# Substitutions in a nanobody against an HTH hxlR-type protein

The target is an HTH hxlR-type domain-containing protein.

Target sequence: MGIETQSQVHRSIDPAAADAIFQTLSARWVLHILVALSKDDLRFTCLRREIPSISANVLTVRLRELEAACLVSRTTSPPPDSYQLYGLGPLAHGLRPALQHLEQWRIQLGVFGKT

Starting nanobody, numbered sequentially: QVQLVESGGGSVQAGGSLRLSCAASGNTSGIYEMGWFRQAPGKEREGVAALVTGLRITYYADSVKGRFTVSLDNAKNTVYLQMNSLKPEDTALYYCAALLSFSGSEYVLPEEYDYWGQGTQVTVSA

The two are predicted to dock like this:
């Protein structure tokens, strides 16, 4: 059993790459979209309902950007309706616990904002 | 159901450069990470570089840092390995590989990768 079977490639993120990740996540509406998708796969219209302030144009652009970054994935539901579903992409799977904690915190604030 | 085809290998003198290409086809949208590996005669396959798709996060073996650069052309579904300042120690069969499901491993390990190319030979003479 040789020690040399161990890969020399360490998955350590350099600071510039780490900053780029946070810049992507902090773009307007991105966290809203990711939090919504952390709960369920959603159609475009359902995403707009979850984020009432977002325009259709802006949501379209953000979804394209997030899909290109592999943070969002898109699938087509089976016939007969054949509509598009958005969900978390491969790179967002590690974010899911953090996104869910953000949602829990947001819900708590809603309780304190009572009516 | 991912196919990977490497190209760009060859023979160069020490200090020279080569660029390897890995064209991916099939169901490529689910790929988490692309990796470059190499195997010299009598040695085990070792990681060289990797690129996480989407955000283009890159990792390198210490022995190639500053000399090799991995990059992705998303429009062509092609990953490149630019190899500069080549040394005789870089002589090996170079493989491209794709990882679909990341398990959280701290190191880039060949046994984690799901699809493999056939390899392209790189030979660096003194």
């Amino acid at each position: 059993m040789g020690i040399e079977t161990q890969s020399q490639v360490h998955r350590s993120i350099d600071p510039a790459a780490a900053d780029a990740i946070f810049q992507t996540l902090s773009a307007r509406w991105v966290l809203h979209i990711l939090v919504a998708l952390s709960k369920d796969d959603l159609r475009f219209t359902c995403l707009r309902r979850e984020i009432p302030s977002i325009s259709a144009n802006v949501l379209t652009v953000r979804l394209r950007e997030l899909e290109a970054a592999c943070l969002v994935s898109r699938t087509t539901s089976p016939p007969p309706d054949s509509y598009q579903l958005y969900g978390l992409g491969p790179l967002a799977h590690g974010l899911r616990p953090a996104l869910q904690h953000l949602e829990q915190w947001r819900i708590q604030l809603g309780v304190f904002g009572k009516t | 159901q991912v196919q990977l085809v490497e190209s760009g290998g060859g023979s160069v003198q020490a200090g020279g450069s080569l660029r390897l290409s890995c064209a991916a086809s099939g169901n490529t949208s689910g790929i988490y990470e692309m990796g470059w590996f190499r195997q010299a005669p009598g040695k085990e396959r070792e990681g060289v570089a990797a690129l996480v798709t989407g955000l283009r996060i890159t990792y390198y073996a210490d022995s190639v840092k500053g000399r090799f650069t991995v990059s992705l052309d998303n429009a062509k579904n092609t990953v490149y390995l630019q190899m500069n300042s080549l040394k005789p120690e870089d002589t090996a069969l170079y493989y491209c590989a794709a990882l679909l499901s990341f398990s959280g491993s701290e190191y880039v390990l060949p046994e984690e990768y799901d699809y493999w190319g056939q390899g392209t030979q790189v030979t660096v003479s003194a």

All structures and outcomes here are computed predictions, untested by experiment.

## 1. G30M, L55Y and Y107R

Do G30M, L55Y and Y107R cost us any binding? No, predicted binding improves, and all three are kept.

In CDR2, Leu55 rests against target Ile21 and Leu91. Tyr55 keeps both, reaches target Ala20 and Ala69, and hydrogen-bonds to Thr24. Binder Met30 only grazes the target, and Arg107 repeats the old tyrosine's contacts. A ring with a polar tip plausibly suits the mostly nonpolar patch, though its contribution is not isolated.

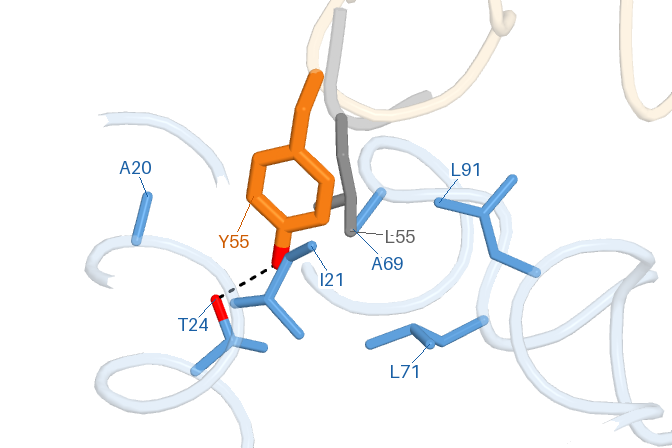
L55Y, with the old side chain gray, the new one orange, and target residues including Ile21, Thr24 and Leu91 blue. Here and below, any dashes link polar atoms that lie close in one sampled model; the text follows the consensus of the predictions, so the two can differ.

## 2. S29M, G54S and F102N

If built, would the S29M, G54S, F102N candidate beat the best design so far? Probably not; it is predicted to fall far short.

No reliable complex emerges. Asparagine removes the binder's Phe102 ring from target Arg11, while serine adds bulk where Gly54 skims the target. Either could be responsible.

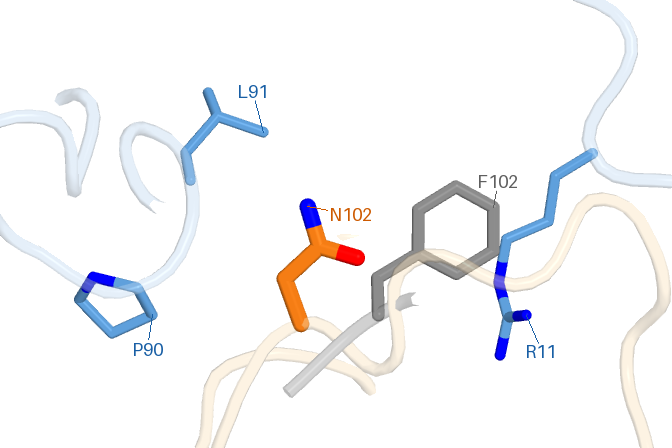
F102N beside target Arg11, Pro90 and Leu91.

## 3. S29R, G54D and L109S

Which way do S29R, G54D and L109S shift affinity? Sharply downward, by prediction.

The candidate cannot be placed with confidence. The original residues make faint contacts at most, so lost contacts explain little. Binder Asp54 might bring an unwelcome charge near target Ala69, Cys70 and Leu91.

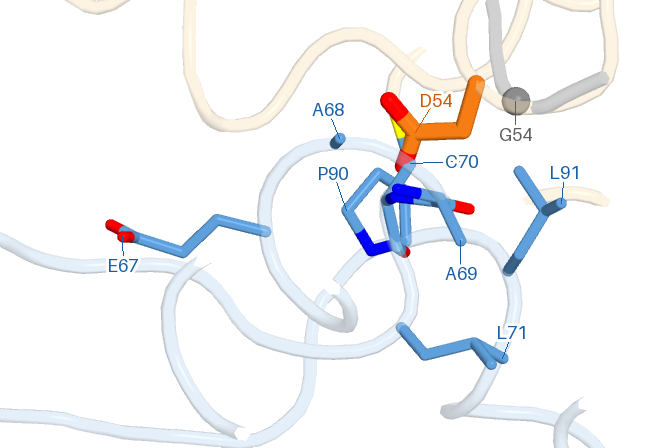
G54D, overlaid on the earlier pose, near target Ala69, Cys70 and Leu91.

## 4. S29T and Y55M

Is the S29T, Y55M candidate an improvement? No, it is a large step backward in predicted binding.

Its position on the target is uncertain. Methionine lacks the ring of binder Tyr55 and the hydroxyl available to target Thr24. That seems a likelier cause than the mild change at peripheral position 29.

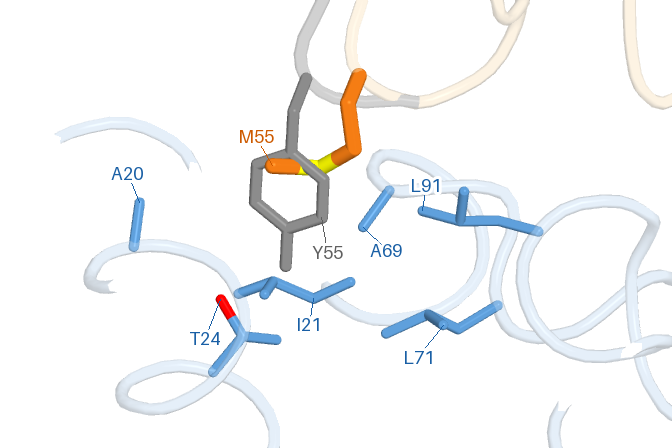
Y55M among target Ala20, Ile21, Thr24 and Leu91.

## 5. Y32W and F102E

With Y32W and F102E, does the binder become less sticky? Yes, it is predicted to be far less sticky.

No dependable binding geometry is found. Binder Tyr32 lies against target Pro90 and Leu91, where tryptophan may be too large. Binder Glu102 could in principle pair with target Arg11, but gives up the ring packed there.

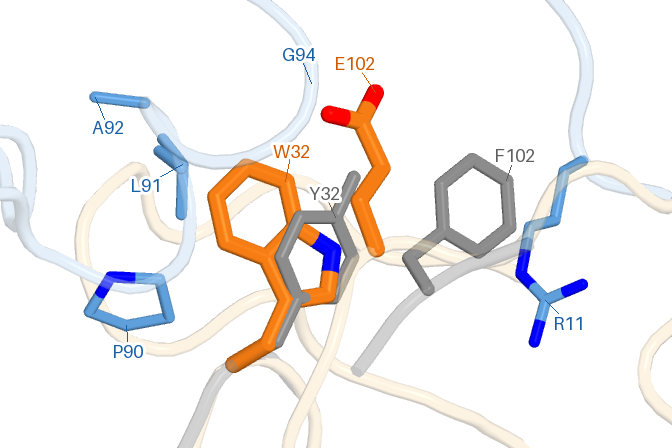
Y32W and F102E, overlaid on the earlier pose, with target Arg11, Pro90 and Leu91.

## 6. Y32L, E33N and E106D

Is there a binding cost to Y32L, E33N and E106D? Yes, a large predicted loss.

The modelled complex becomes unreliable. Neutral asparagine cannot reproduce the salt bridge from binder Glu33 to target Arg11, and Leu32 removes a packing ring. Binder Glu106 bonds through its backbone, making that substitution a less obvious suspect.

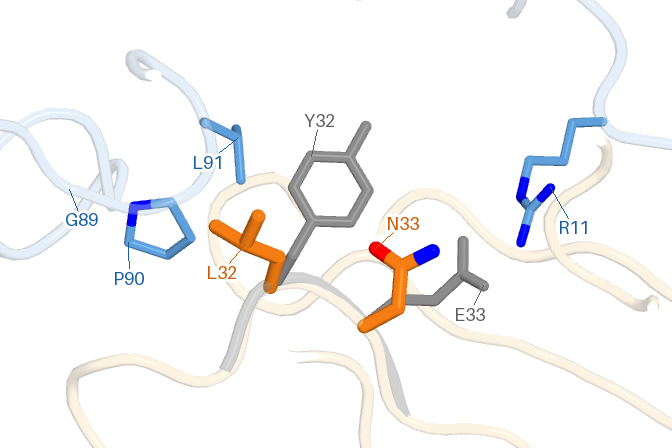
Y32L and E33N, overlaid on the earlier pose, with target Arg11, Pro90 and Leu91.

## 7. Y59H and E112D

Would a candidate built with Y59H and E112D beat the best design so far? Most likely, yes; predicted binding improves, and both carry forward.

Binder Tyr59 lies along target Val9, His10 and Arg11. The smaller His59 sits against Arg11 and Ser12 and hydrogen-bonds to the latter's backbone. Binder Asp112 loses glutamate's salt bridge to target Arg11, so that bridge appears dispensable, perhaps offset by the new bond.

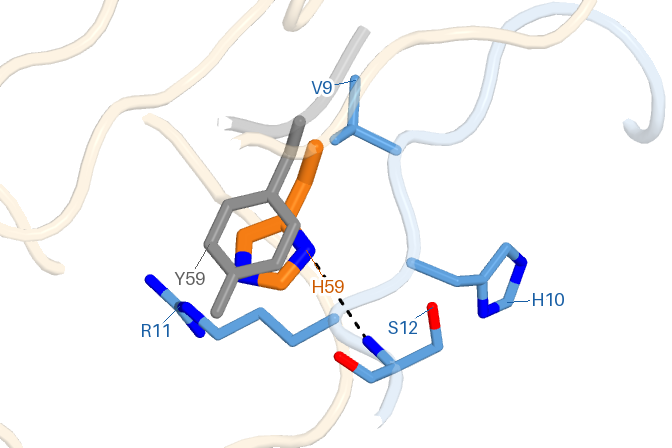
Y59H along target Val9, His10, Arg11 and Ser12.

## 8. Y55L, H59Y and L100I

Where does affinity move with Y55L, H59Y and L100I? Downward; a steep drop is expected.

Binder Leu55 retains target Ile21 and Leu91 but loses Ala20, Ala69 and the Thr24 hydrogen bond. Binder Tyr59 loses the bond to target Ser12, and Ile100 a faint touch on target Pro90. The two reversions support a role for position 55, 59 or both in the earlier gains.

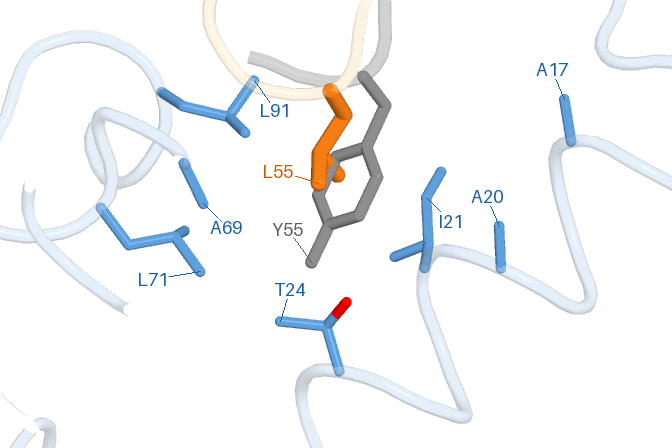
Y55L facing target Ala20, Ile21, Thr24, Ala69 and Leu91.

## 9. V52I and Y55R

Do V52I and Y55R improve on the best design so far? No, predicted binding takes a long step backward.

No convincing placement results. Binder Arg55 would bring charge to the largely nonpolar patch that tyrosine covers, and Ile52 might crowd target Leu91, which valine already contacts.

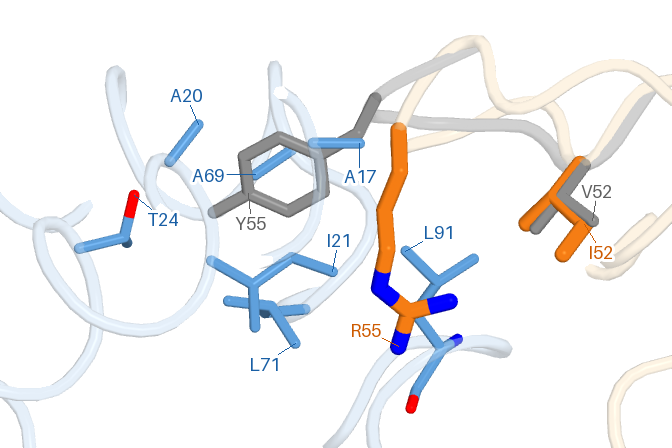
Y55R and V52I, overlaid on the earlier pose, near target Ile21, Thr24 and Leu91.

## 10. S29P, Y32R and L99F

Do S29P, Y32R and L99F loosen the binder's grip? Yes, the predicted grip is much weaker.

Without a trustworthy complex, the causes are conjectural. Binder Arg32 puts a charge where a ring meets target Pro90 and Leu91, proline may distort CDR1, and phenylalanine adds bulk near target Arg11.

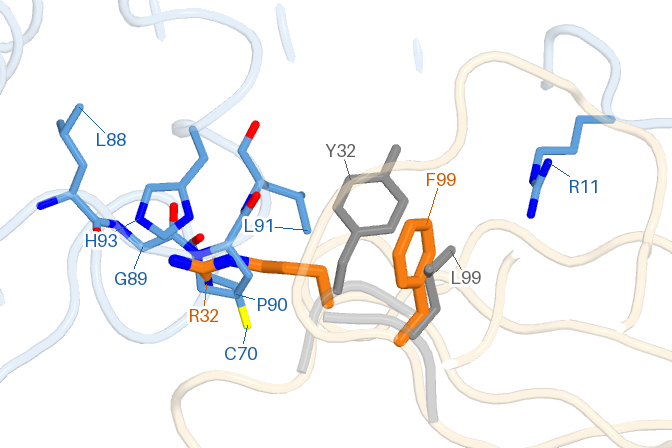
Y32R and L99F, overlaid on the earlier pose, with target Arg11, Pro90 and Leu91.

## 11. I57Y and F102Q

Do I57Y and F102Q cost us binding? Yes, the computed loss is large.

The candidate finds no well-defined position. Tyrosine may be too bulky where binder Ile57 meets target Ala17, and glutamine removes the aromatic face that position 102 offers target Arg11.

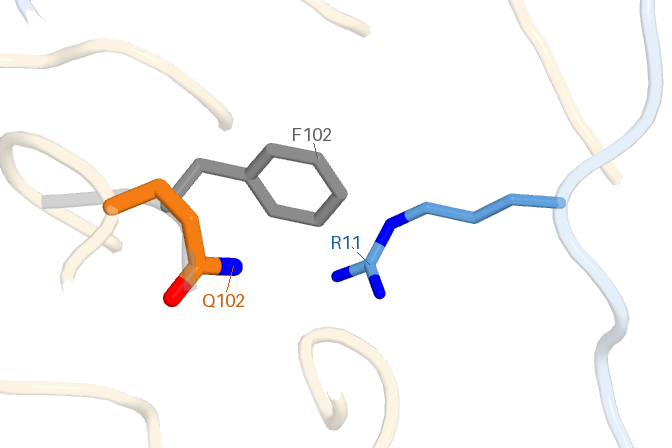
F102Q, overlaid on the earlier pose, beside target Arg11.

## 12. Y55G, F102W and R107Y

Assuming it were built, would the Y55G, F102W, R107Y candidate bind better? Probably not; it is expected to fall far short.

Its binding mode is unresolved. Glycine strips away the well-connected Tyr55 side chain, a plausible cause that leaves Trp102 hard to judge. Binder Tyr107 is already accommodated in the starting design.

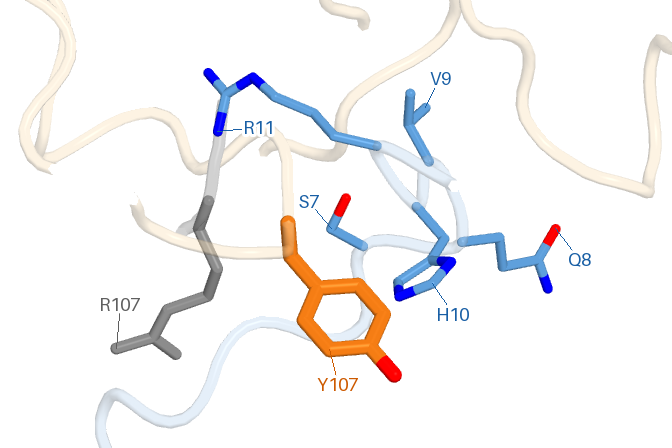
R107Y near target Gln8, His10 and Arg11.

## 13. I31V, F102Y and R107M

In which direction do I31V, F102Y and R107M shift affinity? Neither; predicted affinity is about unchanged, and they are not kept.

Binder Tyr102 covers target Arg11 as phenylalanine does, suggesting that either ring serves. Binder Met107 keeps arginine's contacts and adds target Gln8, while binder Val31 still brushes target Pro90.

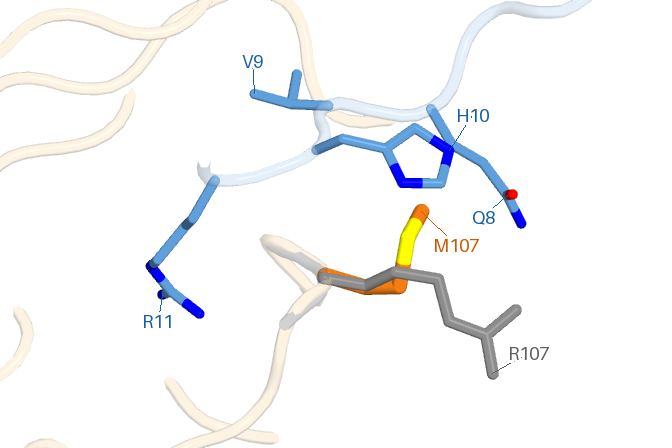
R107M beside target Gln8, Val9, His10 and Arg11.

## 14. T53F, L99M and S105N

Is the T53F, L99M, S105N candidate an improvement? Yes, predicted binding improves, and all three are kept.

The contacts do not explain why. Binder Phe53 and Met99 touch the target only lightly, like their predecessors. Binder Asn105 keeps a backbone hydrogen bond to target Arg11, while binder Arg107 loses its own.

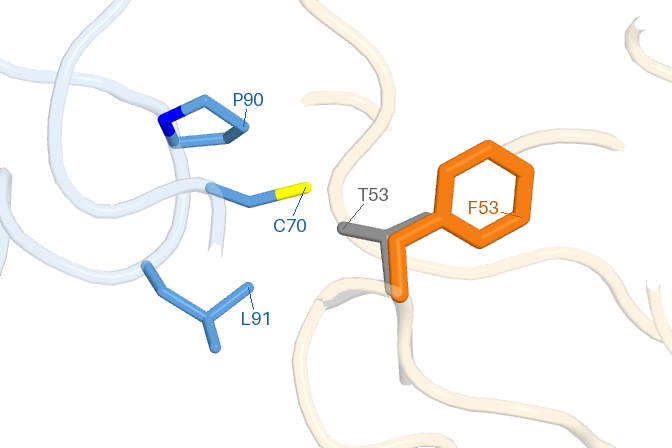
T53F near target Cys70, Pro90 and Leu91.

## 15. F53Y and V108I

With F53Y and V108I, does the binder become less sticky? Yes, it is predicted to be less sticky.

Like valine, binder Ile108 packs against target Val9 and Arg11 and bonds backbone to backbone with Val9. Binder Tyr53 loses only a glancing contact with target Leu91, so the cause is unclear.

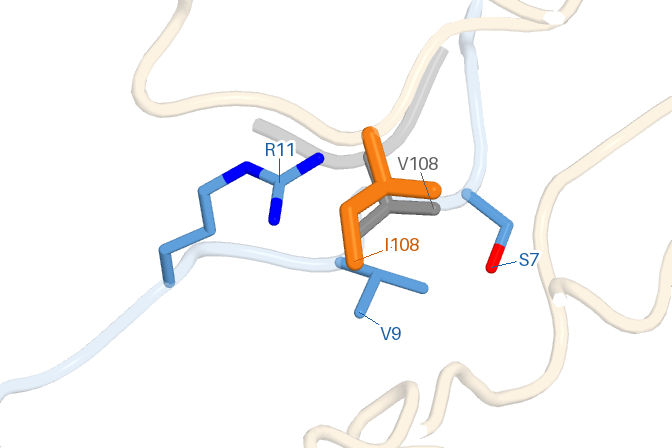
V108I beside target Ser7, Val9 and Arg11.

## 16. V52T and V108Y

Do V52T and V108Y cost anything in binding? Yes, predicted binding falls greatly.

Binder Tyr108 keeps valine's contacts, adds target His10 and hydrogen-bonds to target Arg11, while binder Thr52 keeps the same faint contacts. Extra contacts are thus no guarantee: the ring may strain the fit, or threonine may be too polar for its surroundings.

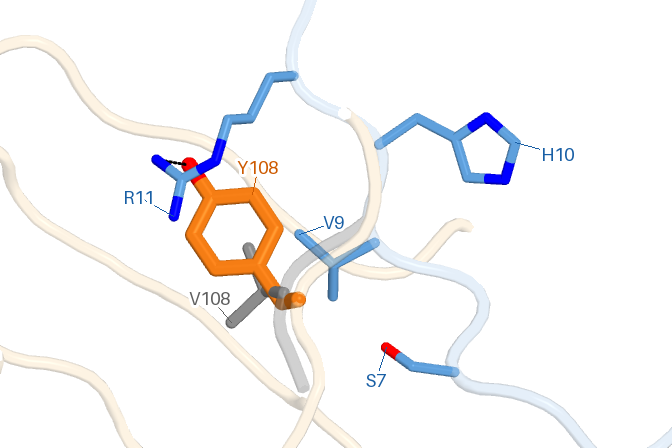
V108Y beside target Val9, His10 and Arg11.

## The resulting design and what the target wants

Candidate 14 is the best overall, carrying G30M, T53F, L55Y, Y59H, L99M, S105N, Y107R and E112D. It is predicted to bind far better than the start, with moderate confidence in its interface.

Final sequence: QVQLVESGGGSVQAGGSLRLSCAASGNTSMIYEMGWFRQAPGKEREGVAALVFGYRITHYADSVKGRFTVSLDNAKNTVYLQMNSLKPEDTALYYCAAMLSFSGNERVLPEDYDYWGQGTQVTVSA

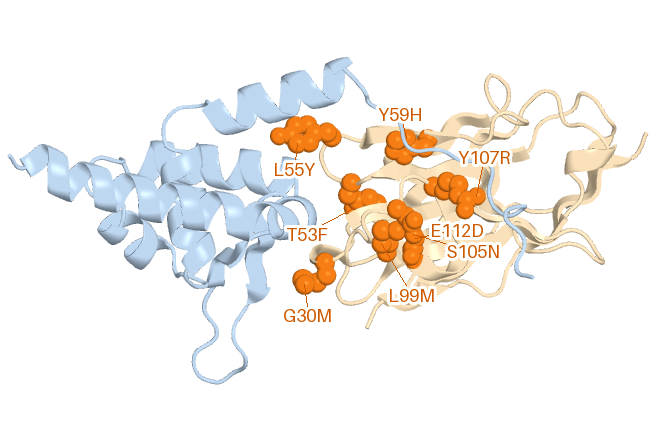
The final complex, with the target pale blue, the binder pale orange and the changed side chains as orange spheres.

The predictions favor a binder that holds two regions. On the target's mostly nonpolar helical surface, they favor Tyr55, whose ring and hydroxyl suit target Ala20, Ile21, Ala69, Leu91 and Thr24. Binder Tyr32 covers target Pro90 and Leu91, and binder Ile57 meets target Ala17.

On the target's N-terminal loop, Arg11 is central. Around it, the favored binder has acidic Glu33, His59, and phenylalanine or tyrosine at 102. Binder positions 105, 106 and 108 supply backbone hydrogen bonds, with compact valine preferred at 108, while 107 accepts varied side chains against target His10.

The predictions argue against replacing binder Tyr32, Glu33, Gly54 or Tyr55, removing the ring at 102, or enlarging Val108. Every candidate altering binder Ser29 also fares poorly. Because substitutions always come in groups, each preference remains an inference.